Scientist: The target is a DUF3574 domain-containing protein from an unclassified Methylobacterium.

Target sequence: MKSEIYFGSDMGAGQSVSQQAWEEFLSEVVVPRFPAGLTLLEGLGRGLRSSGPLTRTRILIVIHPSAGDAQARLSEIEADYRKRFGSAGVFHIDQPVRIQQQQ

Starting nanobody, numbered sequentially: EVQLVESGGGLVQPGGSLRLSCAASGRTISKLVMGWFRQAPGKGRELVASISWRGGRIYYPDSVEGRFTISRDNAKRMVYLQMNSLRAEDTAVYYCAAFGFTYENGGSFYWGQGTQVTVSS

Modelled complex:
């Protein structure tokens, strides 16, 4: 399973998630739950309901077994982000994937 | 560099309690997340608790939630893990860890040398 979580930065009222706040969230919330096997991307995006300009979007990618507690840990990460950053959007997609084993 | 030294491990009966301590030395830990990991024989290291540098954000996986409590004292440079209602599956080497992430350094991880916890009747 590949999970991609898109974290928006626009909190409204001219406020955005700062780089420092994002790094703090990574250190306190994301890394403890996925100390290995994570990938972070940054890009520009616009939410489905937004008509404004593109804003910074941070993407967490985790490849994990379909069984186990990875989805629950991802849900905790998303809930914490919403609690910290209010209306900044969170979007989660899952995709079945096959990992080719390498030496 | 941060150096971490664990203490408080030992042999305990199922249902018993232990308190682990971790002393930190070297550079400041005031902006690092502190945590406890464990490793049973033949397995990878598993996070069992983490606590933010100000103590306001604490995480436990389901396997230990309600049984383990992490705390930190930044003035004394100490991190503690109270383990209650211990089970045989809690048997492992327990490691104190300090970590933080910035994009400039890709993250820092510092490990202690570990302390053995054995839960056996």
């Amino acid at each position: 399973m590949k999970s991609e979580i898109y974290f928006g930065s626009d909190m409204g009222a001219g406020q955005s998630v700062s780089q420092q706040a994002w790094e703090e969230f990574l250190s306190e919330v994301v890394v403890p739950r996925f100390p290995a096997g994570l990938t972070l991307l940054e890009g520009l995006g616009r939410g489905l309901r937004s008509s404004g300009p593109l804003t910074r979007t941070r993407i967490l990618i985790v490849i994990h077994p379909s069984a186990g507690d990875a989805q629950a840990r991802l849900s905790e990460i998303e809930a914490d982000y919403r609690k910290r950053f209010g209306s900044a959007g969170v979007f989660h997609i899952d995709q079945p994937v096959r990992i080719q084993q390498q030496q | 560099e941060v150096q971490l030294v664990e203490s408080g491990g030992g042999l305990v009966q199922p249902g018993g309690s232990l308190r682990l301590s971790c002393a930190a030395s070297g550079r400041t830990i005031s902006k690092l997340v502190m945590g406890w990991f464990r490793q049973a024989p033949g397995k990878g290291r598993e996070l069992v608790a983490s606590i933010s540098w100000r103590g306001g954000r604490i995480y436990y996986p389901d396997s230990v939630e309600g049984r383990f409590t992490i705390s930190r004292d930044n003035a004394k440079r100490m991190v503690y893990l109270q383990m209650n209602s211990l089970r045989a599956e809690d048997t492992a080497v327990y490691y104190c860890a300090a970590f933080g992430f910035t994009y400039e350094n890709g993250g820092s991880f510092y490990w202690g040398q570990g302390t053995q916890v054995t839960v056996s009747s």

All structures and binding outcomes here are computed, not measured.

In the first round, does the binder's Tyr59→His, in CDR2, improve predicted binding?

Colleague: No, it's on a par. Neither version has a reliable placement on the target, so there are no contacts to compare. The starting design remains the template.

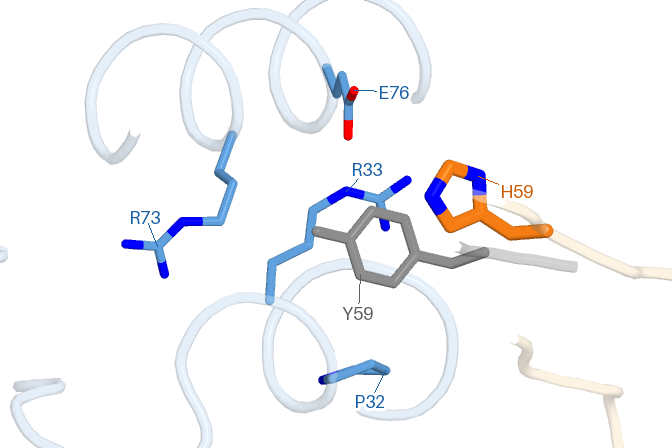
Tyr59→His near target Pro32, Arg33 and Glu76, with the old side chain gray, the new one orange and target residues blue. In every panel, a dashed line is a polar contact in that particular model; the text follows the consensus of the predictions, so the two can differ.

Scientist: Does Tyr103→Leu, in CDR3, improve the fit?

Colleague: No, predicted binding is essentially unchanged. With an aliphatic side chain replacing the ring, the binder's placement is still uncertain. The template stays.

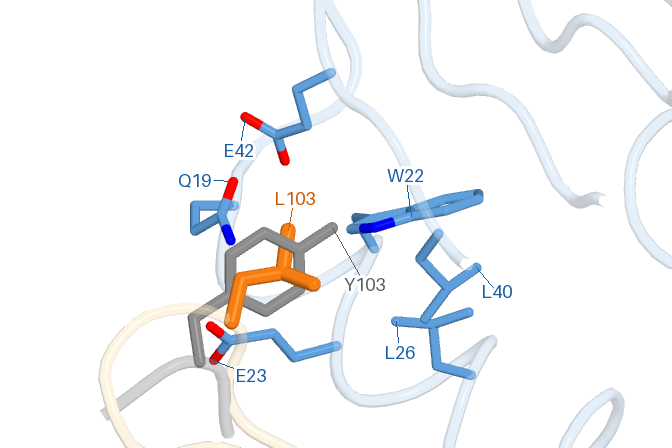
Tyr103→Leu with target Gln19, Trp22 and Glu23.

Scientist: How would you rate Ser52→Thr, Arg57→Leu and Tyr59→Arg in CDR2, with Phe109→Tyr in CDR3?

Colleague: They hurt predicted binding and are dropped. Neither design docks convincingly, so contacts can't explain the decline.

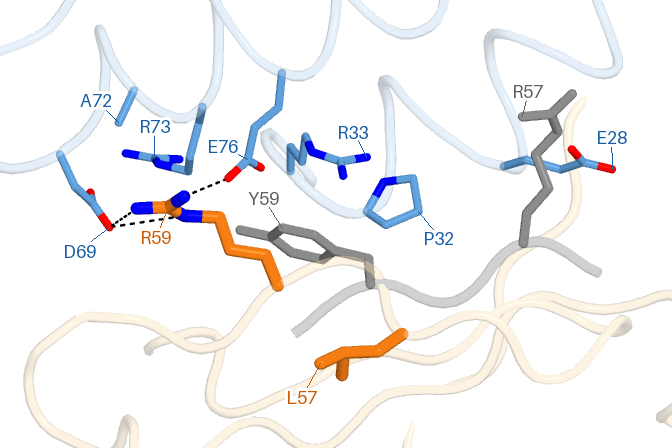
Tyr59→Arg and Arg57→Leu with target Glu28, Pro32, Arg33 and Glu76.

Scientist: Is the variant with Gly55→Arg in CDR2 and Tyr103→Arg a stronger binder?

Colleague: Yes, it's predicted to be far stronger, and it becomes the template. A defined binding mode appears. The binder's Arg55 forms salt bridges with target Glu24 and Glu28, while its Arg103 makes a hydrogen bond involving backbone with target Glu23.

Positive charge plausibly suits this acidic helix, even though the new arginines lie near the target's Arg84 and Arg56, respectively. Neither edit can take the credit alone.

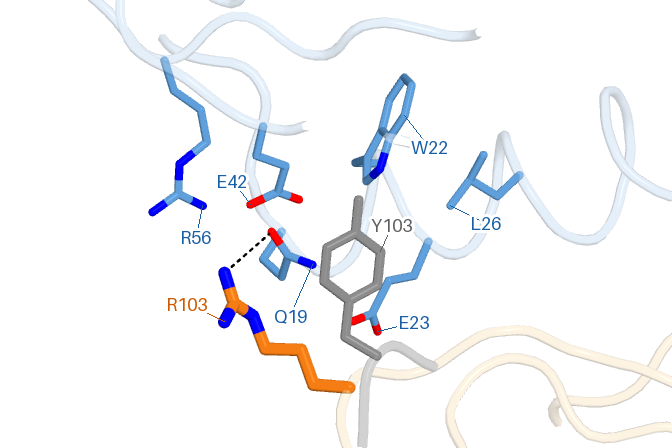
Tyr103→Arg with target Gln19, Glu23, Glu42 and Arg56.

Scientist: Against that template, does Phe99→Ile in CDR3 improve binding?

Colleague: No, predicted binding declines sharply, so Phe99 stays. Its ring rests against target Val31 and Pro32, and with isoleucine the docking becomes unreliable. Hydrophobicity alone seems insufficient: this patch may need a broad, flat side chain.

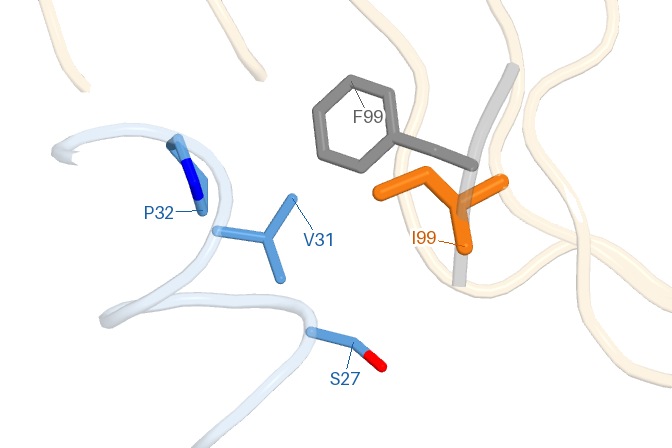
Phe99→Ile, overlaid on the template's pose, with target Ser27, Val31 and Pro32.

Scientist: Do Ser52→Gln, Phe99→Leu, Phe101→Leu and Phe109→Trp make a better interface?

Colleague: No, modelled binding worsens greatly, and the template stands. Its Ser52 sits against target Glu28, while the CDR3 rings cover a largely nonpolar surface. Phe99 meets target Val31 and Pro32, Phe109 meets Val31 and Pro35, and Phe101 meets Glu23, Leu26 and Leu40. The variant has no settled placement, perhaps because reshaping all those rings spoils the fit.

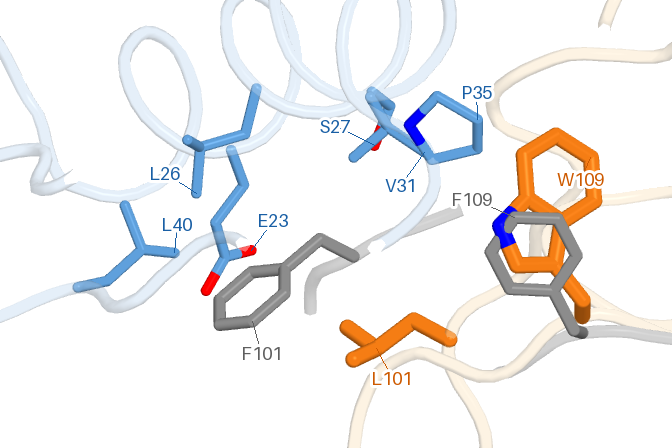
Phe101→Leu and Phe109→Trp, overlaid on the template's pose, with target Leu26, Val31, Pro35 and Leu40.

Scientist: Do Ser50→Thr, Tyr59→Ala, Phe99→Leu and Phe101→Pro help or hurt?

Colleague: They hurt badly in the prediction and are discarded. In the template, Ser50 grazes target Pro32, and Tyr59 lies against Pro32 and Arg33. The variant removes that tyrosine ring and both phenylalanine rings, and no longer docks clearly. Proline also lacks an amide hydrogen, which could disrupt the backbone hydrogen bond between binder Phe101 and target Ser27.

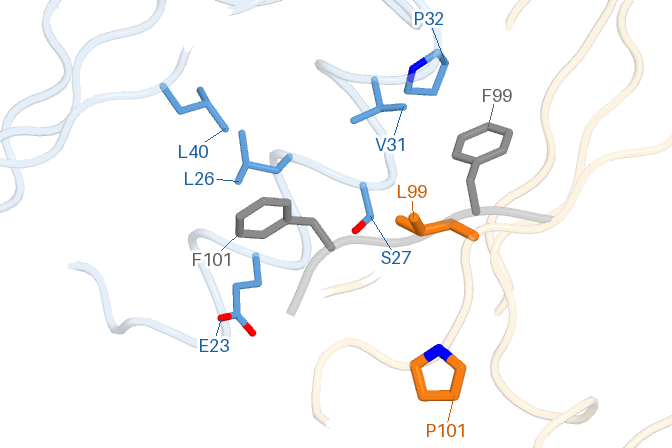
Phe99→Leu and Phe101→Pro, overlaid on the template's pose, with target Leu26, Ser27, Val31 and Pro32.

Scientist: Does the variant with Ser52→Val and Gly100→Met bind more strongly?

Colleague: No, it's predicted to be far weaker, with no dependable placement, so neither edit is kept. The binder's Ser52 is against target Glu28, and its Gly100 just brushes Ser27. Larger side chains might crowd the helix at either spot.

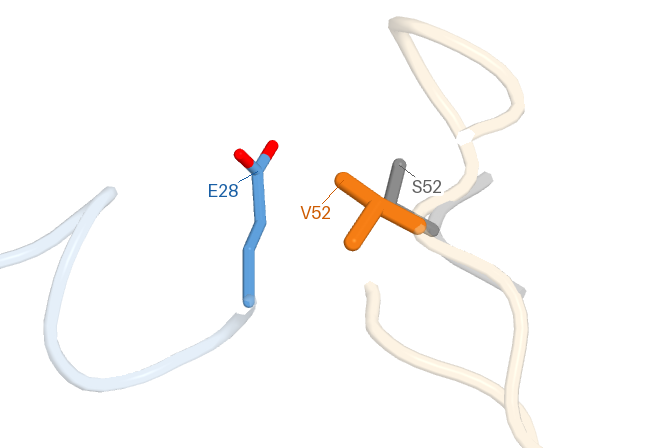
Ser52→Val, overlaid on the template's pose, with target Glu28.

Scientist: Does Thr102→Val, in CDR3, improve on the template?

Colleague: Yes, predicted binding improves, and this is the new template. The threonine only skims target Glu23, and the valine makes no lasting contact, so its own contacts don't explain the gain. The neighboring Phe101 now also reaches target Val31, which hints at a shift in the loop.

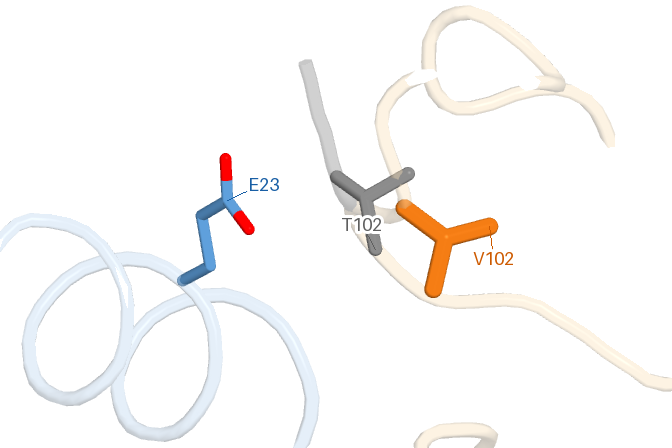
Thr102→Val with target Glu23.

Scientist: Does Val33→Asn, in CDR1, improve complementarity?

Colleague: No, modelled binding worsens, so Val33 stays. Valine nestles against target Ser27 and Glu28, whereas asparagine hardly reaches them. The binder's Ser52 also loses its hydrogen bond to Glu28. New contacts, including a hydrogen bond from binder Tyr59 to target Glu76, apparently don't make up for the looser fit.

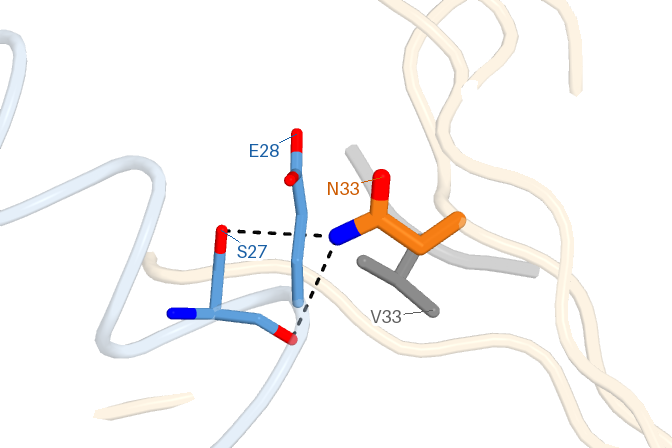
Val33→Asn with target Ser27 and Glu28.

Scientist: How do you rate Val33→Pro with Phe101→Tyr?

Colleague: The pair is predicted to hurt greatly and isn't kept. Proline still sits against target Ser27 and Glu28. Tyrosine keeps the backbone hydrogen bond to Ser27 but loses target Val31 and Leu40, possibly because its hydroxyl suits that nonpolar surface poorly. Binder Ser52 also loses its hydrogen bond to Glu28, and binder Arg54 its salt bridge to Glu24. Either edit could be responsible.

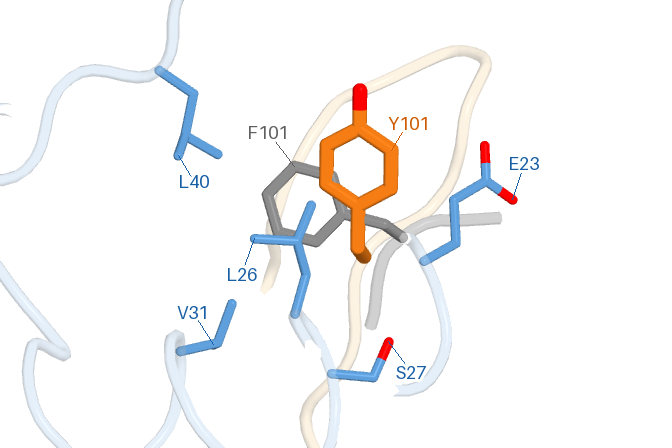
Phe101→Tyr with target Leu26, Ser27, Val31 and Leu40.

Scientist: Is the binder stronger with Ser52→Gln, Tyr59→Leu, Arg103→Lys and Phe109→Pro?

Colleague: No, it's expected to be much weaker, and the template is unchanged. Its docking becomes uncertain. Glutamine may be too long to copy Ser52's hydrogen bond to target Glu28, and the rings covering target Pro32, Arg33, Val31 and Pro35 are gone. Lysine keeps the charge of Arg103, which only brushes target Glu23 in this template.

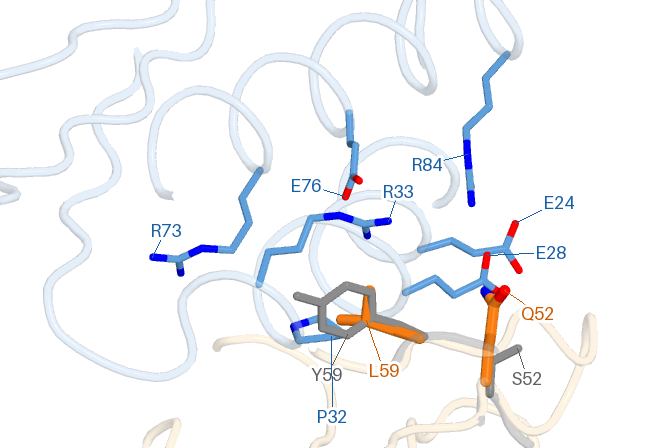
Tyr59→Leu and Ser52→Gln, overlaid on the template's pose, with target Glu28, Pro32 and Arg33.

Scientist: Does binding improve with Arg55→Leu and Phe101→Leu?

Colleague: No, it falls steeply in the prediction, so both are dropped. The variant has no trustworthy placement. Leucine can't replace Arg55's salt bridges to target Glu24 and Glu28, and it may be too small to span target Leu26, Val31 and Leu40 as Phe101 does. The two effects can't be separated.

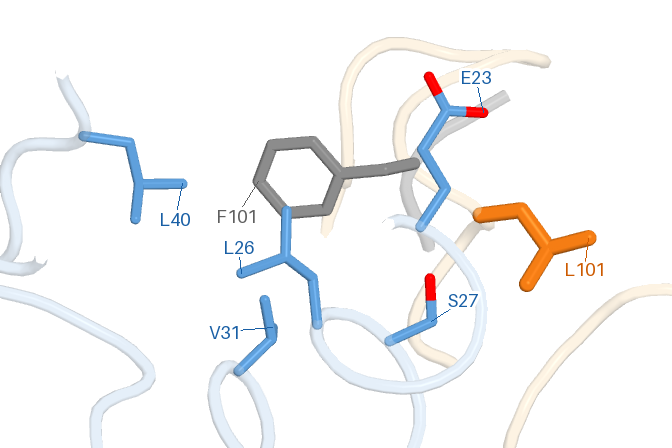
Phe101→Leu with target Glu23, Leu26, Val31 and Leu40.

Scientist: Do Ser50→Thr, Ser52→Tyr, Arg54→Tyr and Phe101→Leu give a better fit?

Colleague: No, computed binding is far worse, and the template holds. Again no clear docking emerges. The edits alter the binder's contact with target Pro32, put a bulky ring where Ser52 bonds to Glu28, remove the charge pairing with Glu24, and shrink Phe101. Any of these could contribute.

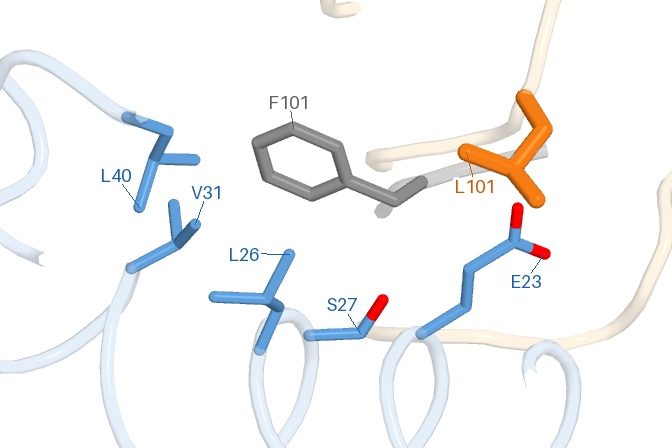
Phe101→Leu, overlaid on the template's pose, with target Leu26, Ser27, Val31 and Leu40.

Scientist: What's your rating for Arg57→Asn in CDR2, with Val102→Ser, Asn105→Ser and Gly107→Val in CDR3?

Colleague: They help predicted binding, and all enter the template. Asn57 stays against target Glu28, giving up the arginine's salt bridge to Asp80 but also its closeness to the like-charged Arg84. Binder Val107 adds contact with target Val31, where glycine had no lasting one. Binder Ser102 skims target Glu23, and position 105 still makes no consistent contact.

Elsewhere, binder Trp53 settles against target Ser27, while binder Arg55 loses its salt bridge to Glu24. Less repulsion and more nonpolar contact could explain the gain, but no edit is isolated.

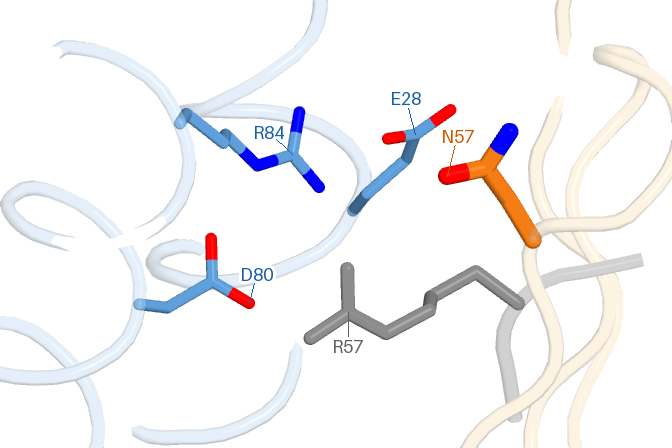
Arg57→Asn with target Glu28, Asp80 and Arg84.

Scientist: On this template, does Val33→Asn give a stronger binder?

Colleague: No, it's predicted to be weaker, so valine stays. This time asparagine hydrogen-bonds to target Ser27, including its backbone, but lacks valine's snug contact with Ser27 and Glu28. Binder Trp53 also leaves Ser27, and binder Arg54 loses its salt bridge to Glu28, though Arg55 regains one to Glu24. Both tries suggest that close packing matters more here than polar bonds.

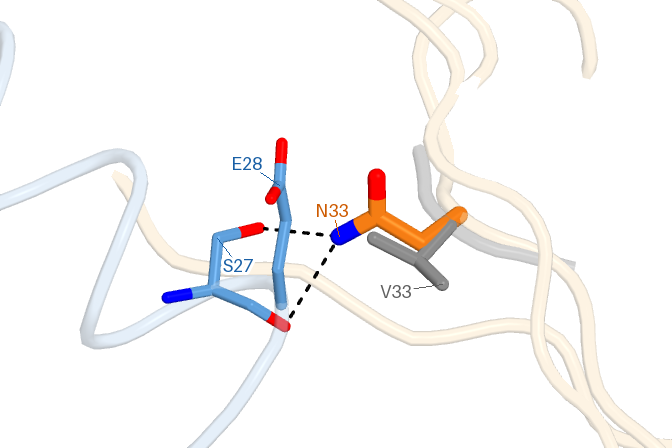
Val33→Asn with target Ser27 and Glu28.

Scientist: Which design is best overall?

Colleague: The one carrying Gly55→Arg, Arg57→Asn, Thr102→Ser, Tyr103→Arg, Asn105→Ser and Gly107→Val. It's predicted to bind far better than the start, with moderate confidence in its interface.

Final sequence: EVQLVESGGGLVQPGGSLRLSCAASGRTISKLVMGWFRQAPGKGRELVASISWRRGNIYYPDSVEGRFTISRDNAKRMVYLQMNSLRAEDTAVYYCAAFGFSRESGVSFYWGQGTQVTVSS

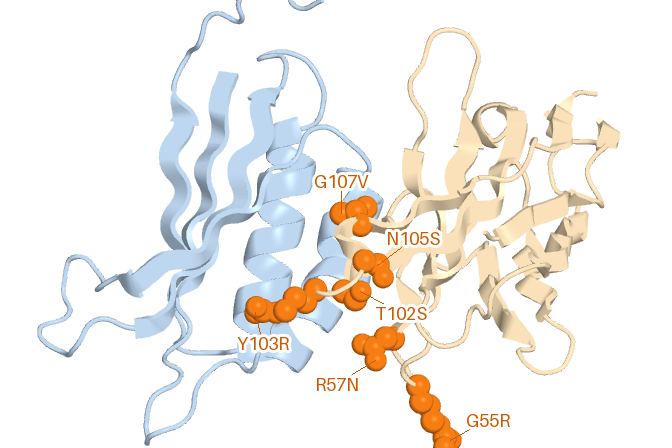
The final complex, with the target pale blue, the binder pale orange and side chains that differ from the start as orange spheres.

Scientist: So what does this target want from a binder?

Colleague: The predictions favor nonpolar cover for target Leu26, Val31, Pro32, Pro35 and Leu40. The binder supplies it through Phe99, Phe101 and Phe109, joined by Val107 and the framework's Phe37 and Leu47. Of these, only Phe99 is tested alone.

They also favor positive charge near the target's acidic helix. In the final design, binder Arg54 pairs with Glu24 and Glu28, and binder Arg103 hydrogen-bonds to Gln19 and Glu23. Arg55 arrives with the large gain, though it isn't among the final contacts. Against target Ser27 and Glu28, compact binder residues appear to fit best: a nonpolar valine at 33 and a hydrogen-bonding serine at 52.

The predictions argue against isoleucine at binder position 99 and asparagine at 33. Less certainly, because those edits come in groups, they argue against replacing Phe101 or Phe109, enlarging Ser52 or Gly100, and removing the charge of Arg54 or Arg55.